# Designing a minibinder against a nucleotidyltransferase domain protein

The target is a polymerase beta nucleotidyltransferase domain-containing protein from Candidatus Berkelbacteria.

Target sequence: MNLSQIKKKVIPILKSRQIAKAAIFGSYADRSSNKQSDIDILIDFGKNKHKKSLLDLIGLEQELTDATQTKVDLITYGSIYPPLKETIAKQQKTIL

Starting binder sequence: MSVEEWVKMMAAEFAREIKEVVGRNGPSAIPIVFELFLKKLKRKGVPRKQMAKIFELVLELLRQ

Predicted starting complex, target first:
């Protein structure tokens, strides 16, 4: 599955959840992905962030995994492990 | 933010989530929520040392 196909399946779901901002990073962003690679996605809940829990994030992850038939790993911009921030910022591909 | 500040922030967020789940579902949900948090941290590439520190702090916060 390429980036265009991922976007087609992912963007409608993110929009239905009122996600303000999203980007793909990791192996799908730098084209090093294989069959075992997770789809790594950064999201920002925007105005709704105070209403969202970690369990809501995990539920959205499962919905995206089902839609793409590939394991999706979601993180928020605020929860990026600090040593990885620069790497992720340079490789990310905005989708929303 | 420093790694130490991030560790404290993550621990505070996890403790808050656990308290909410315990309030809604009772303490039997604690092992499942911990497992979900642990798996999530591992997938984000967080070193084992930092994960251990986060969970130590979570336990301390839950005792308060």
């Amino acid at each position: 599955m390429n980036l265009s196909q991922i976007k087609k399946k992912v963007i409608p779901i993110l929009k239905s959840r009122q996600i303000a901002k999203a980007a793909i990073f990791g192996s799908y962003a730098d084209r090093s992905s294989n069959k075992q690679s997770d789809i790594d996605i950064l999201i920002d809940f925007g105005k709704n962030k105070h209403k969202k829990s970690l369990l809501d994030l995990i539920g959205l992850e499962q919905e995206l995994t089902d839609a793409t038939q590939t394991k999706v790993d979601l993180i928020t911009y605020g929860s990026i492990y600090p040593p990885l921030k620069e790497t992720i910022a340079k490789q990310q591909k905005t989708i929303l | 933010m420093s790694v130490e500040e991030w560790v404290k922030m993550m621990a505070a967020e996890f403790a808050r989530e656990i308290k909410e789940v315990v309030g809604r579902n009772g303490p039997s949900a604690i092992p499942i929520v911990f497992e979900l948090f642990l798996k999530k941290l591992k997938r984000k590439g967080v070193p084992r040392k930092q994960m251990a520190k986060i969970f130590e702090l979570v336990l301390e916060l839950l005792r308060q």

All structures and binding effects here are computed predictions, untested by experiment.

## 1. K44A

Problem: K44, in binder helix 2, rests against target I75 and hydrogen-bonds to S79. What does trimming it to alanine do?

Solution: Predicted affinity increases, and this variant becomes the parent. A44 gives up both contacts and only grazes target L84, suggesting that lysine's bulk or charge costs more than its contacts return.

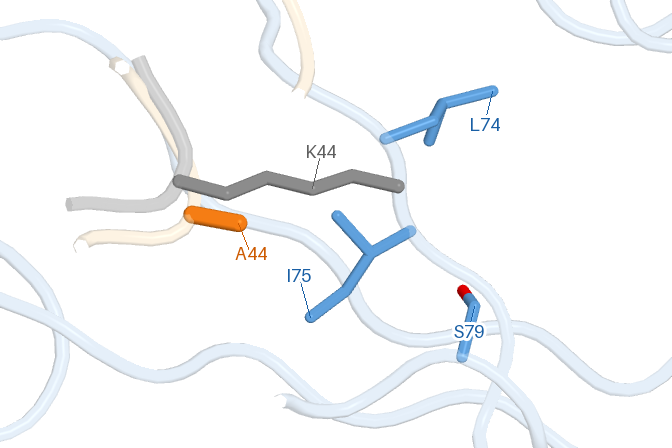
K44A near target L74, I75 and S79, with the old side chain gray, the new one orange and target residues blue. Each close-up shows one of several predicted models, with close polar atoms joined by dashes; the discussion ignores those that don't recur across predictions.

## 2. M1Q

Problem: The binder's first residue brushes target P82 and K85. Does a polar glutamine matter here?

Solution: Predicted affinity is about the same, so the parent stays. Q1 skims target G78, P82 and K85, probably too lightly to count.

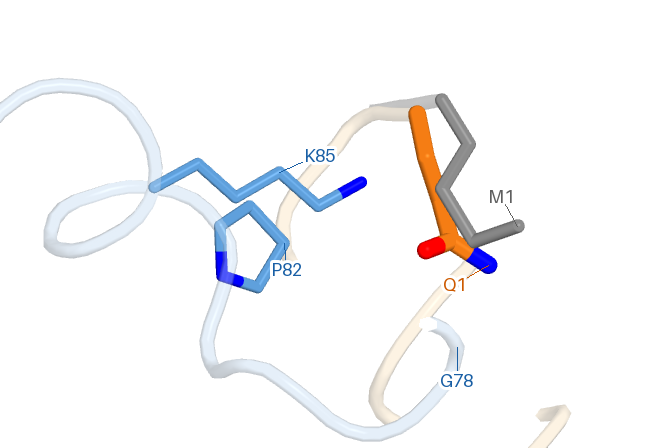
M1Q beside target G78, P82 and K85.

## 3. E17Q/I32E

Problem: In binder helix 1, E17 lies against target S53 and L54 and hydrogen-bonds to the L54 backbone. Binder I32, in helix 2, has no lasting target contact. What if one loses a charge and the other gains one?

Solution: Predicted affinity decreases, and both substitutions are dropped. Q17 keeps the packing without the hydrogen bond, E32 stays off the target, and binder R43 loses its salt bridge to target E61. A carboxylate may suit that backbone better, though neither substitution is isolated.

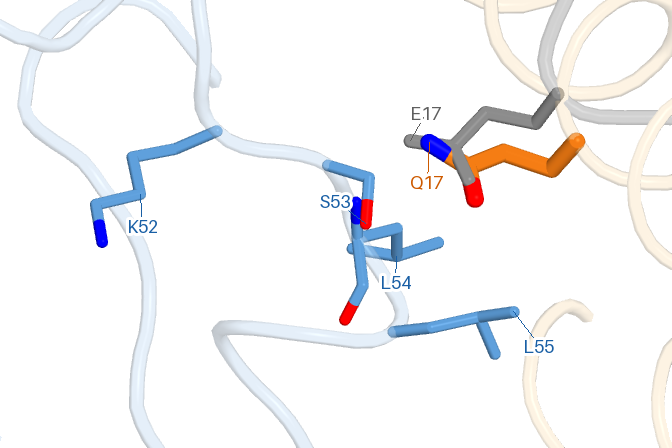
E17Q with target K52, S53, L54 and L55.

## 4. I30A/R43K

Problem: In binder helix 2, I30 is off the interface, while R43 pairs with target E61 and lies against D73 and the like-charged K71. How do alanine and lysine compare?

Solution: Predicted affinity hardly moves, and the parent remains. A30 makes no steady contact, and K43 keeps only the packing against target D73. Losing an attraction and a repulsion together may balance out.

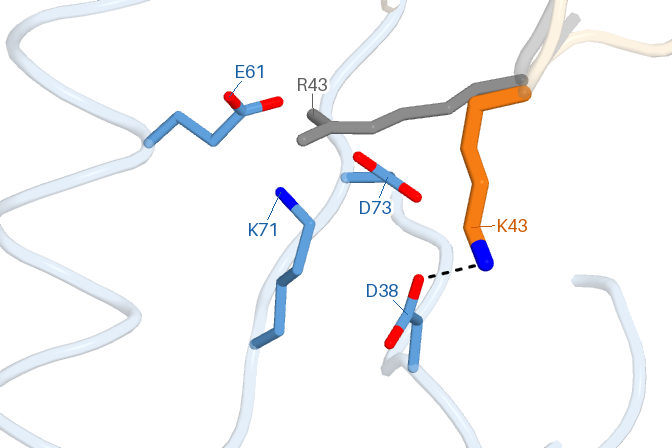
R43K among target D38, E61, K71 and D73.

## 5. S2R

Problem: S2, in the binder's opening loop, grazes target P82. What comes of a long, positive side chain?

Solution: The parent stays, with predicted affinity essentially unchanged. R2 also just grazes target P82, apparently finding no partner for its charge.

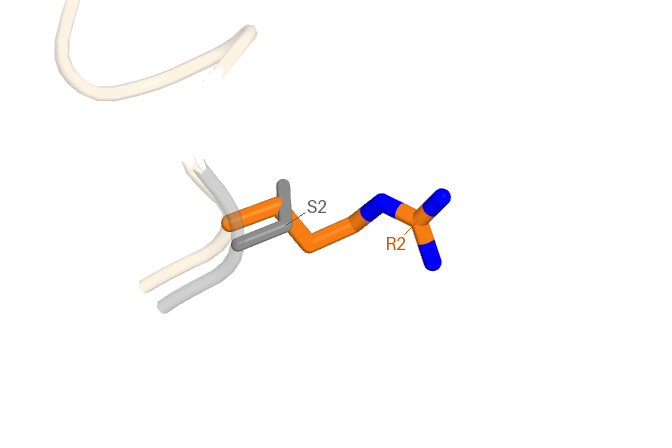
S2R, with no target residue near enough to draw.

## 6. R43K/F55H

Problem: Binder R43 meets target E61, K71 and D73, whereas binder F55, in helix 3, has no stable target contact. What do lysine and histidine do together?

Solution: Predicted affinity stays about level, and neither is kept. K43 forms a salt bridge with target D73, H55 remains off the interface, and binder W6 loses its packing against target I80. Exchanging one salt bridge for another may be an even trade.

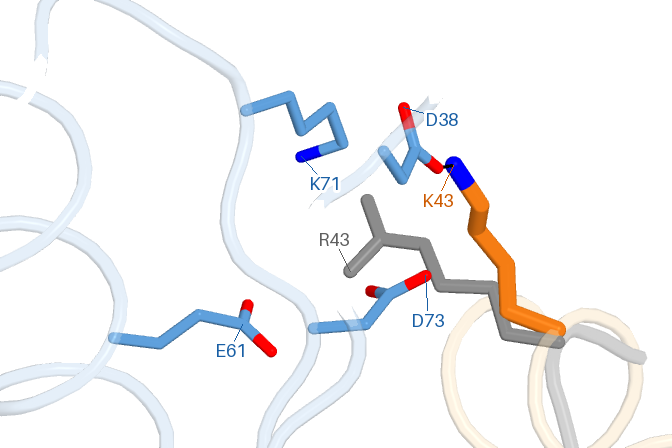
R43K beside target D38, E61, K71 and D73.

## 7. V3A/P47G

Problem: Binder V3, in helix 1, sits against target Y81 and P83, and the binder's loop residue P47 also meets Y81. What happens when both shrink?

Solution: Predicted affinity is far lower, and the variant is discarded. It cannot be placed reliably on the target, so its contacts are unknown. Lost packing around target Y81 or a looser loop could be responsible.

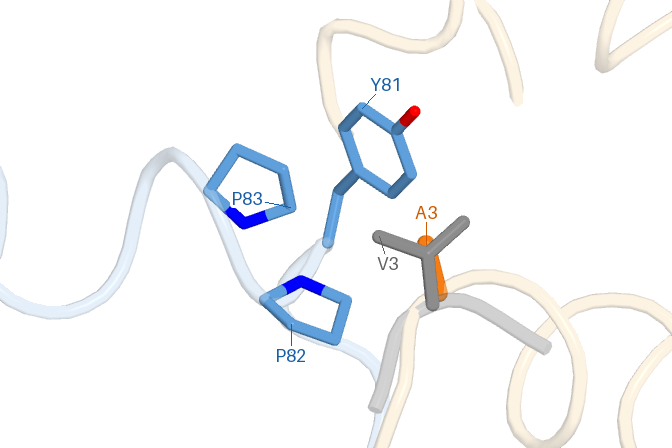
V3A near target Y81, P82 and P83.

## 8. M10K/V46A

Problem: M10, in binder helix 1, skims target S79, and the binder's loop residue V46 leans on target Y81. What follows from lysine and alanine here?

Solution: Predicted affinity is higher, making this the parent. K10 hydrogen-bonds to target S79, while A46 only brushes Y81. Binder A44 gains a backbone-to-backbone hydrogen bond with Y81, binder K40 reaches target L57, and binder R43 loses its bridge to target E61. The new hydrogen bonds may explain the gain, but neither substitution can claim it alone.

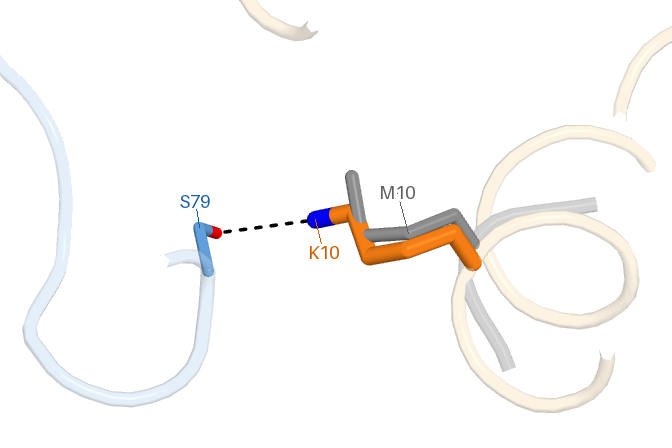
M10K beside target S79.

## 9. A44I

Problem: Binder A44 now bonds through its backbone to target Y81. How does a larger, branched side chain fare?

Solution: Predicted affinity decreases sharply, so alanine stays. I44 has no steady target contact, and despite new packing elsewhere, target L54 loses its hydrogen bond with binder E17 and its packing with binder F37. The bulk probably shifts the binder out of position.

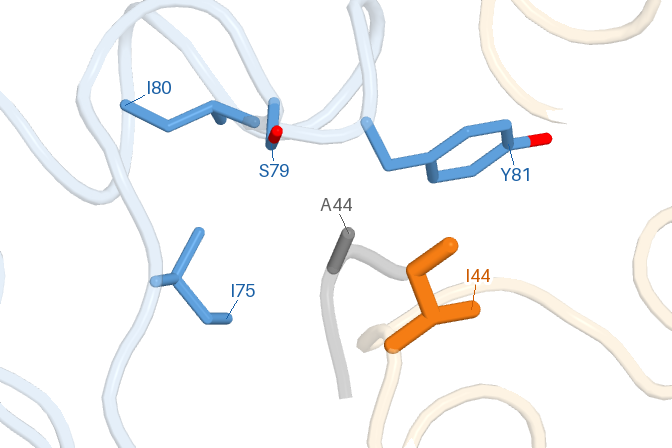
A44I among target I75, S79, I80 and Y81.

## 10. M1Q/K40R

Problem: Binder M1 grazes target P82. In helix 2, binder K40 touches target L57, pairs with E61 and hydrogen-bonds to the L74 backbone. What do glutamine and arginine change?

Solution: The variant has lower predicted affinity and is dropped. Q1 hydrogen-bonds to target K85, while R40 adds packing against L54 but loses the E61 bridge, which binder R43 regains. Since M1Q alone is neutral in variant 2, arginine is the likelier cause.

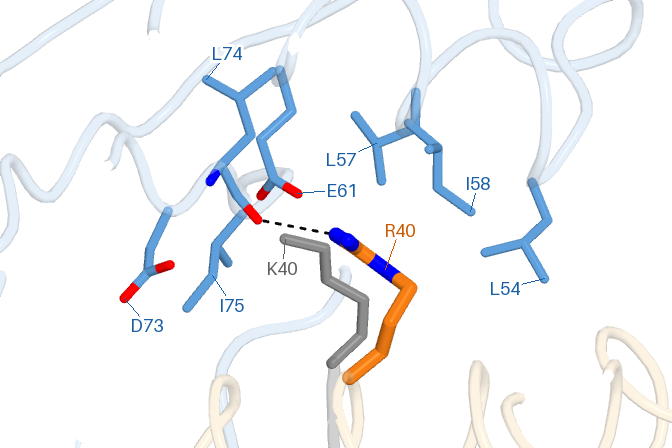
K40R with target residues including L54, L57, E61 and L74.

## 11. V3K/M9F

Problem: In binder helix 1, V3 contacts target Y81 and P83, and M9 brushes target G78. What if they become charged and aromatic, respectively?

Solution: Predicted affinity is much lower, and the parent stands. K3 still meets both target residues, while F9 has no lasting contact. The contacts do not explain the drop, though a charge may be unwelcome on this largely nonpolar patch.

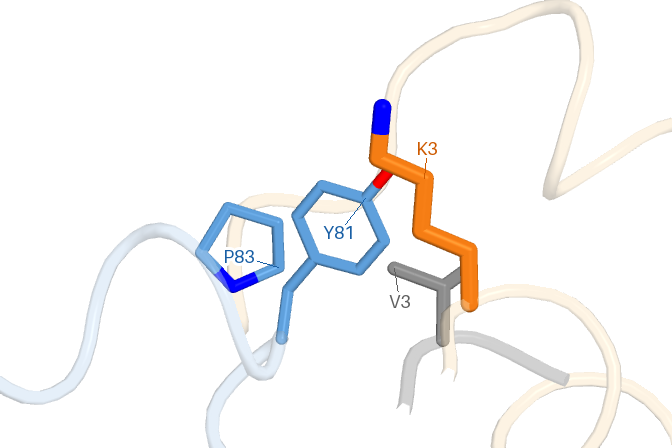
V3K beside target Y81 and P83.

## 12. R43K

Problem: In the current parent, R43 packs and forms a salt bridge with target D73 alone. What does lysine do as the only substitution?

Solution: Predicted affinity increases, and K43 is carried forward. It bridges target D40 and D73 and nestles against F25 and I75. The slimmer side chain seems to fit between these acids. The neutral results in variants 4 and 6 may reflect their earlier parent or their accompanying substitutions.

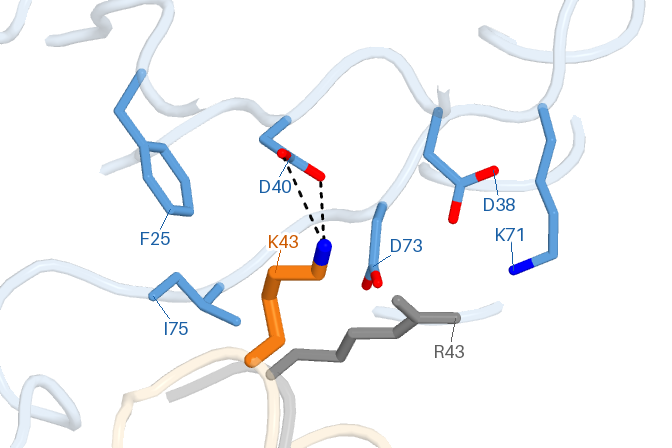
R43K among target F25, D38, D40, K71, D73 and I75.

## 13. V33F/Q50D

Problem: Binder V33, in helix 2, scarcely reaches target L54, and binder Q50, in helix 3, rests on target Y81. How do phenylalanine and aspartate compare?

Solution: With higher predicted affinity, both enter the parent. F33 packs against target L54, although binder E17 stops doing so, and D50 adds a hydrogen bond to Y81. Fuller hydrophobic contact, the new bond or both could account for the gain.

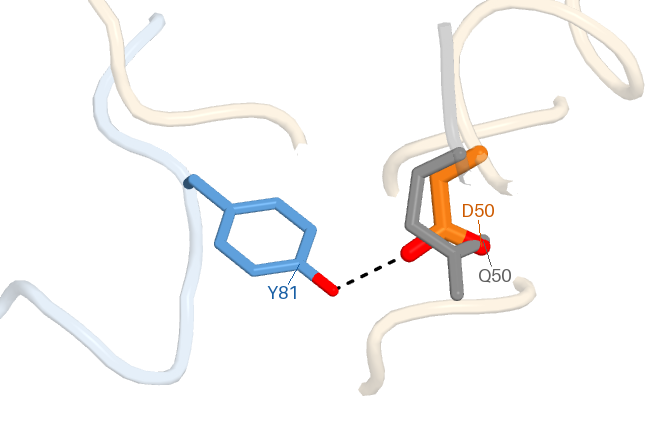
Q50D beside target Y81.

## 14. M1F/E17L/F37W/A46K

Problem: Binder M1 and A46 graze target P82 and Y81, respectively. Binder E17 holds target S53 and the L54 backbone, and binder F37 lies against L54. What happens when all four change?

Solution: Predicted affinity decreases greatly, and none is kept. No reliable bound arrangement emerges. Leucine cannot make glutamate's side-chain hydrogen bond and tryptophan may crowd target L54, but the causes cannot be separated.

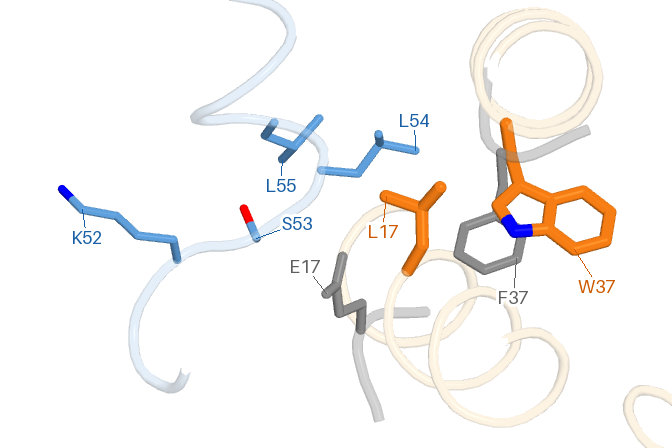
E17L/F37W near target K52, S53, L54 and L55.

## 15. K40R

Problem: Binder K40 now bridges target E61 and D73 while contacting L57 and the L74 backbone. What does arginine do on its own?

Solution: Lysine stays, because predicted affinity is far lower. R40 adds target L54 but loses the D73 bridge, and binder K43 loses its F25 packing and D40 bridge on the target. The broader guanidinium group probably disturbs the charge network despite carrying the same charge.

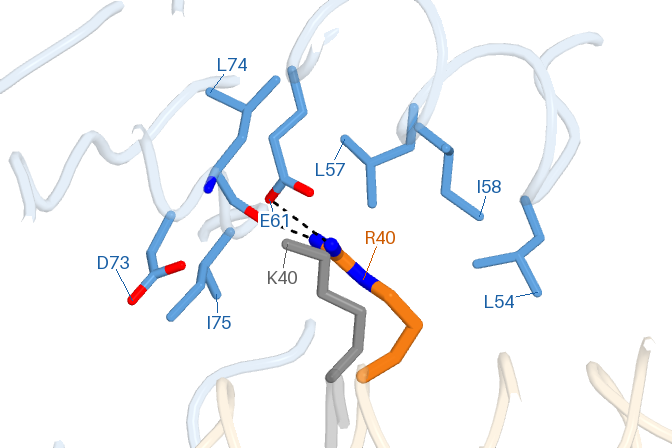
K40R with target residues including L54, E61, D73 and L74.

## 16. K8E/E13Q/L57R/V58A

Problem: The binder's K8 and E13, in helix 1, and its L57 and V58, in helix 3, make no steady target contact. Does replacing them matter?

Solution: Predicted affinity increases, and all four are adopted. Only Q13 reaches the target, brushing L54, so the contacts leave the gain unexplained. Charge distribution or helix packing might contribute.

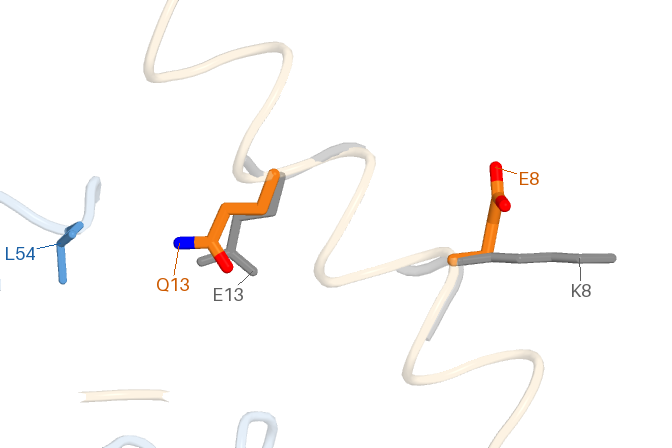
E13Q/K8E with target L54.

## 17. E17L/A44W

Problem: Binder E17 touches target S53 and bonds to the L54 backbone, while binder A44 bonds to the backbone of target Y81. What do leucine and tryptophan bring?

Solution: A large decrease in predicted affinity leaves the parent in place. L17 meets target L54 and L55 without the hydrogen bond. W44 keeps the backbone bond and adds target L54, I75 and S79, but binder F33, K40 and K43 each lose a packing partner. Crowding and the missing bond are both plausible causes.

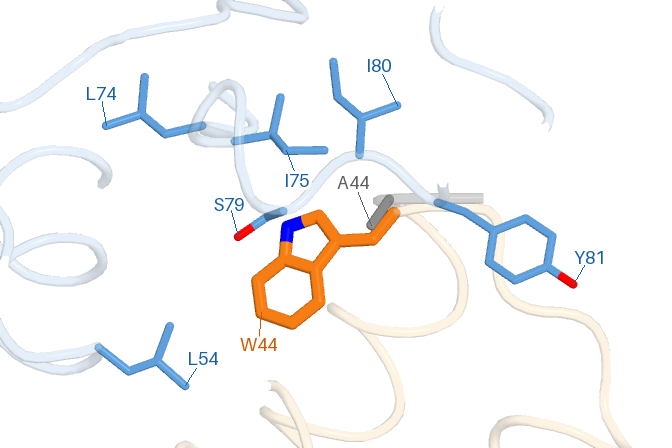
A44W with target residues including L54, I75, S79 and Y81.

## 18. A46L/D50E

Problem: Binder A46 skims target Y81, and binder D50 packs and hydrogen-bonds with it. What if both side chains lengthen?

Solution: Predicted affinity is lower, and neither is retained. L46 and E50 make the same contacts as before, while binder K40 gains target L54 and binder L36 loses target I58. The added bulk may tilt the binder, though the local contacts show no clear cause.

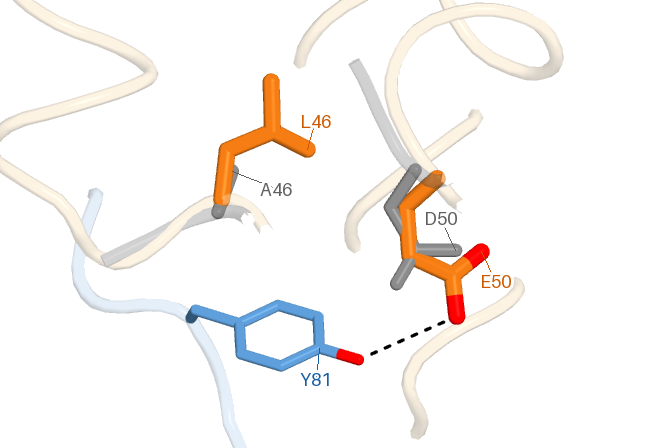
D50E/A46L around target Y81.

## What the target wants

The best design is variant 16, with far higher predicted affinity than the start and a confidently modeled interface. It carries K8E/M10K/E13Q/V33F/R43K/K44A/V46A/Q50D/L57R/V58A.

Final binder sequence: MSVEEWVEMKAAQFAREIKEVVGRNGPSAIPIFFELFLKKLKKAGAPRKDMAKIFERALELLRQ

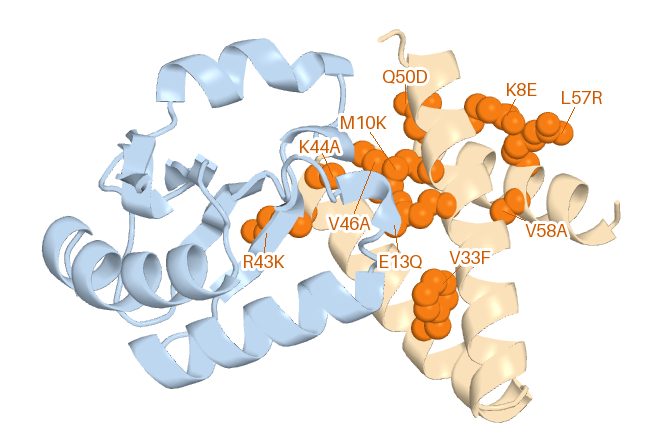
The final complex, with the target pale blue, the binder pale orange and substituted side chains as orange spheres.

The predictions favor surrounding target Y81 with binder V3, W6, P47 and a hydrogen-bonding D50, with W6 also bonding to the target backbone at S79 and I80. Alanine at binder positions 44 and 46 appears to leave room for a close backbone approach.

On the target's hydrophobic helix, they favor binder F33 and F37 against L54, binder L36 against I58, and glutamate at binder position 17 to bond with the L54 backbone. The target acids D40, E61 and D73 are best matched by lysines at binder positions 40 and 43.

In the binder, the predictions argue against arginine at 40 and bulk at 44. Less certainly, because these substitutions come in combinations, they also disfavor replacing V3, E17 or P47 and lengthening the side chains at 46 and 50.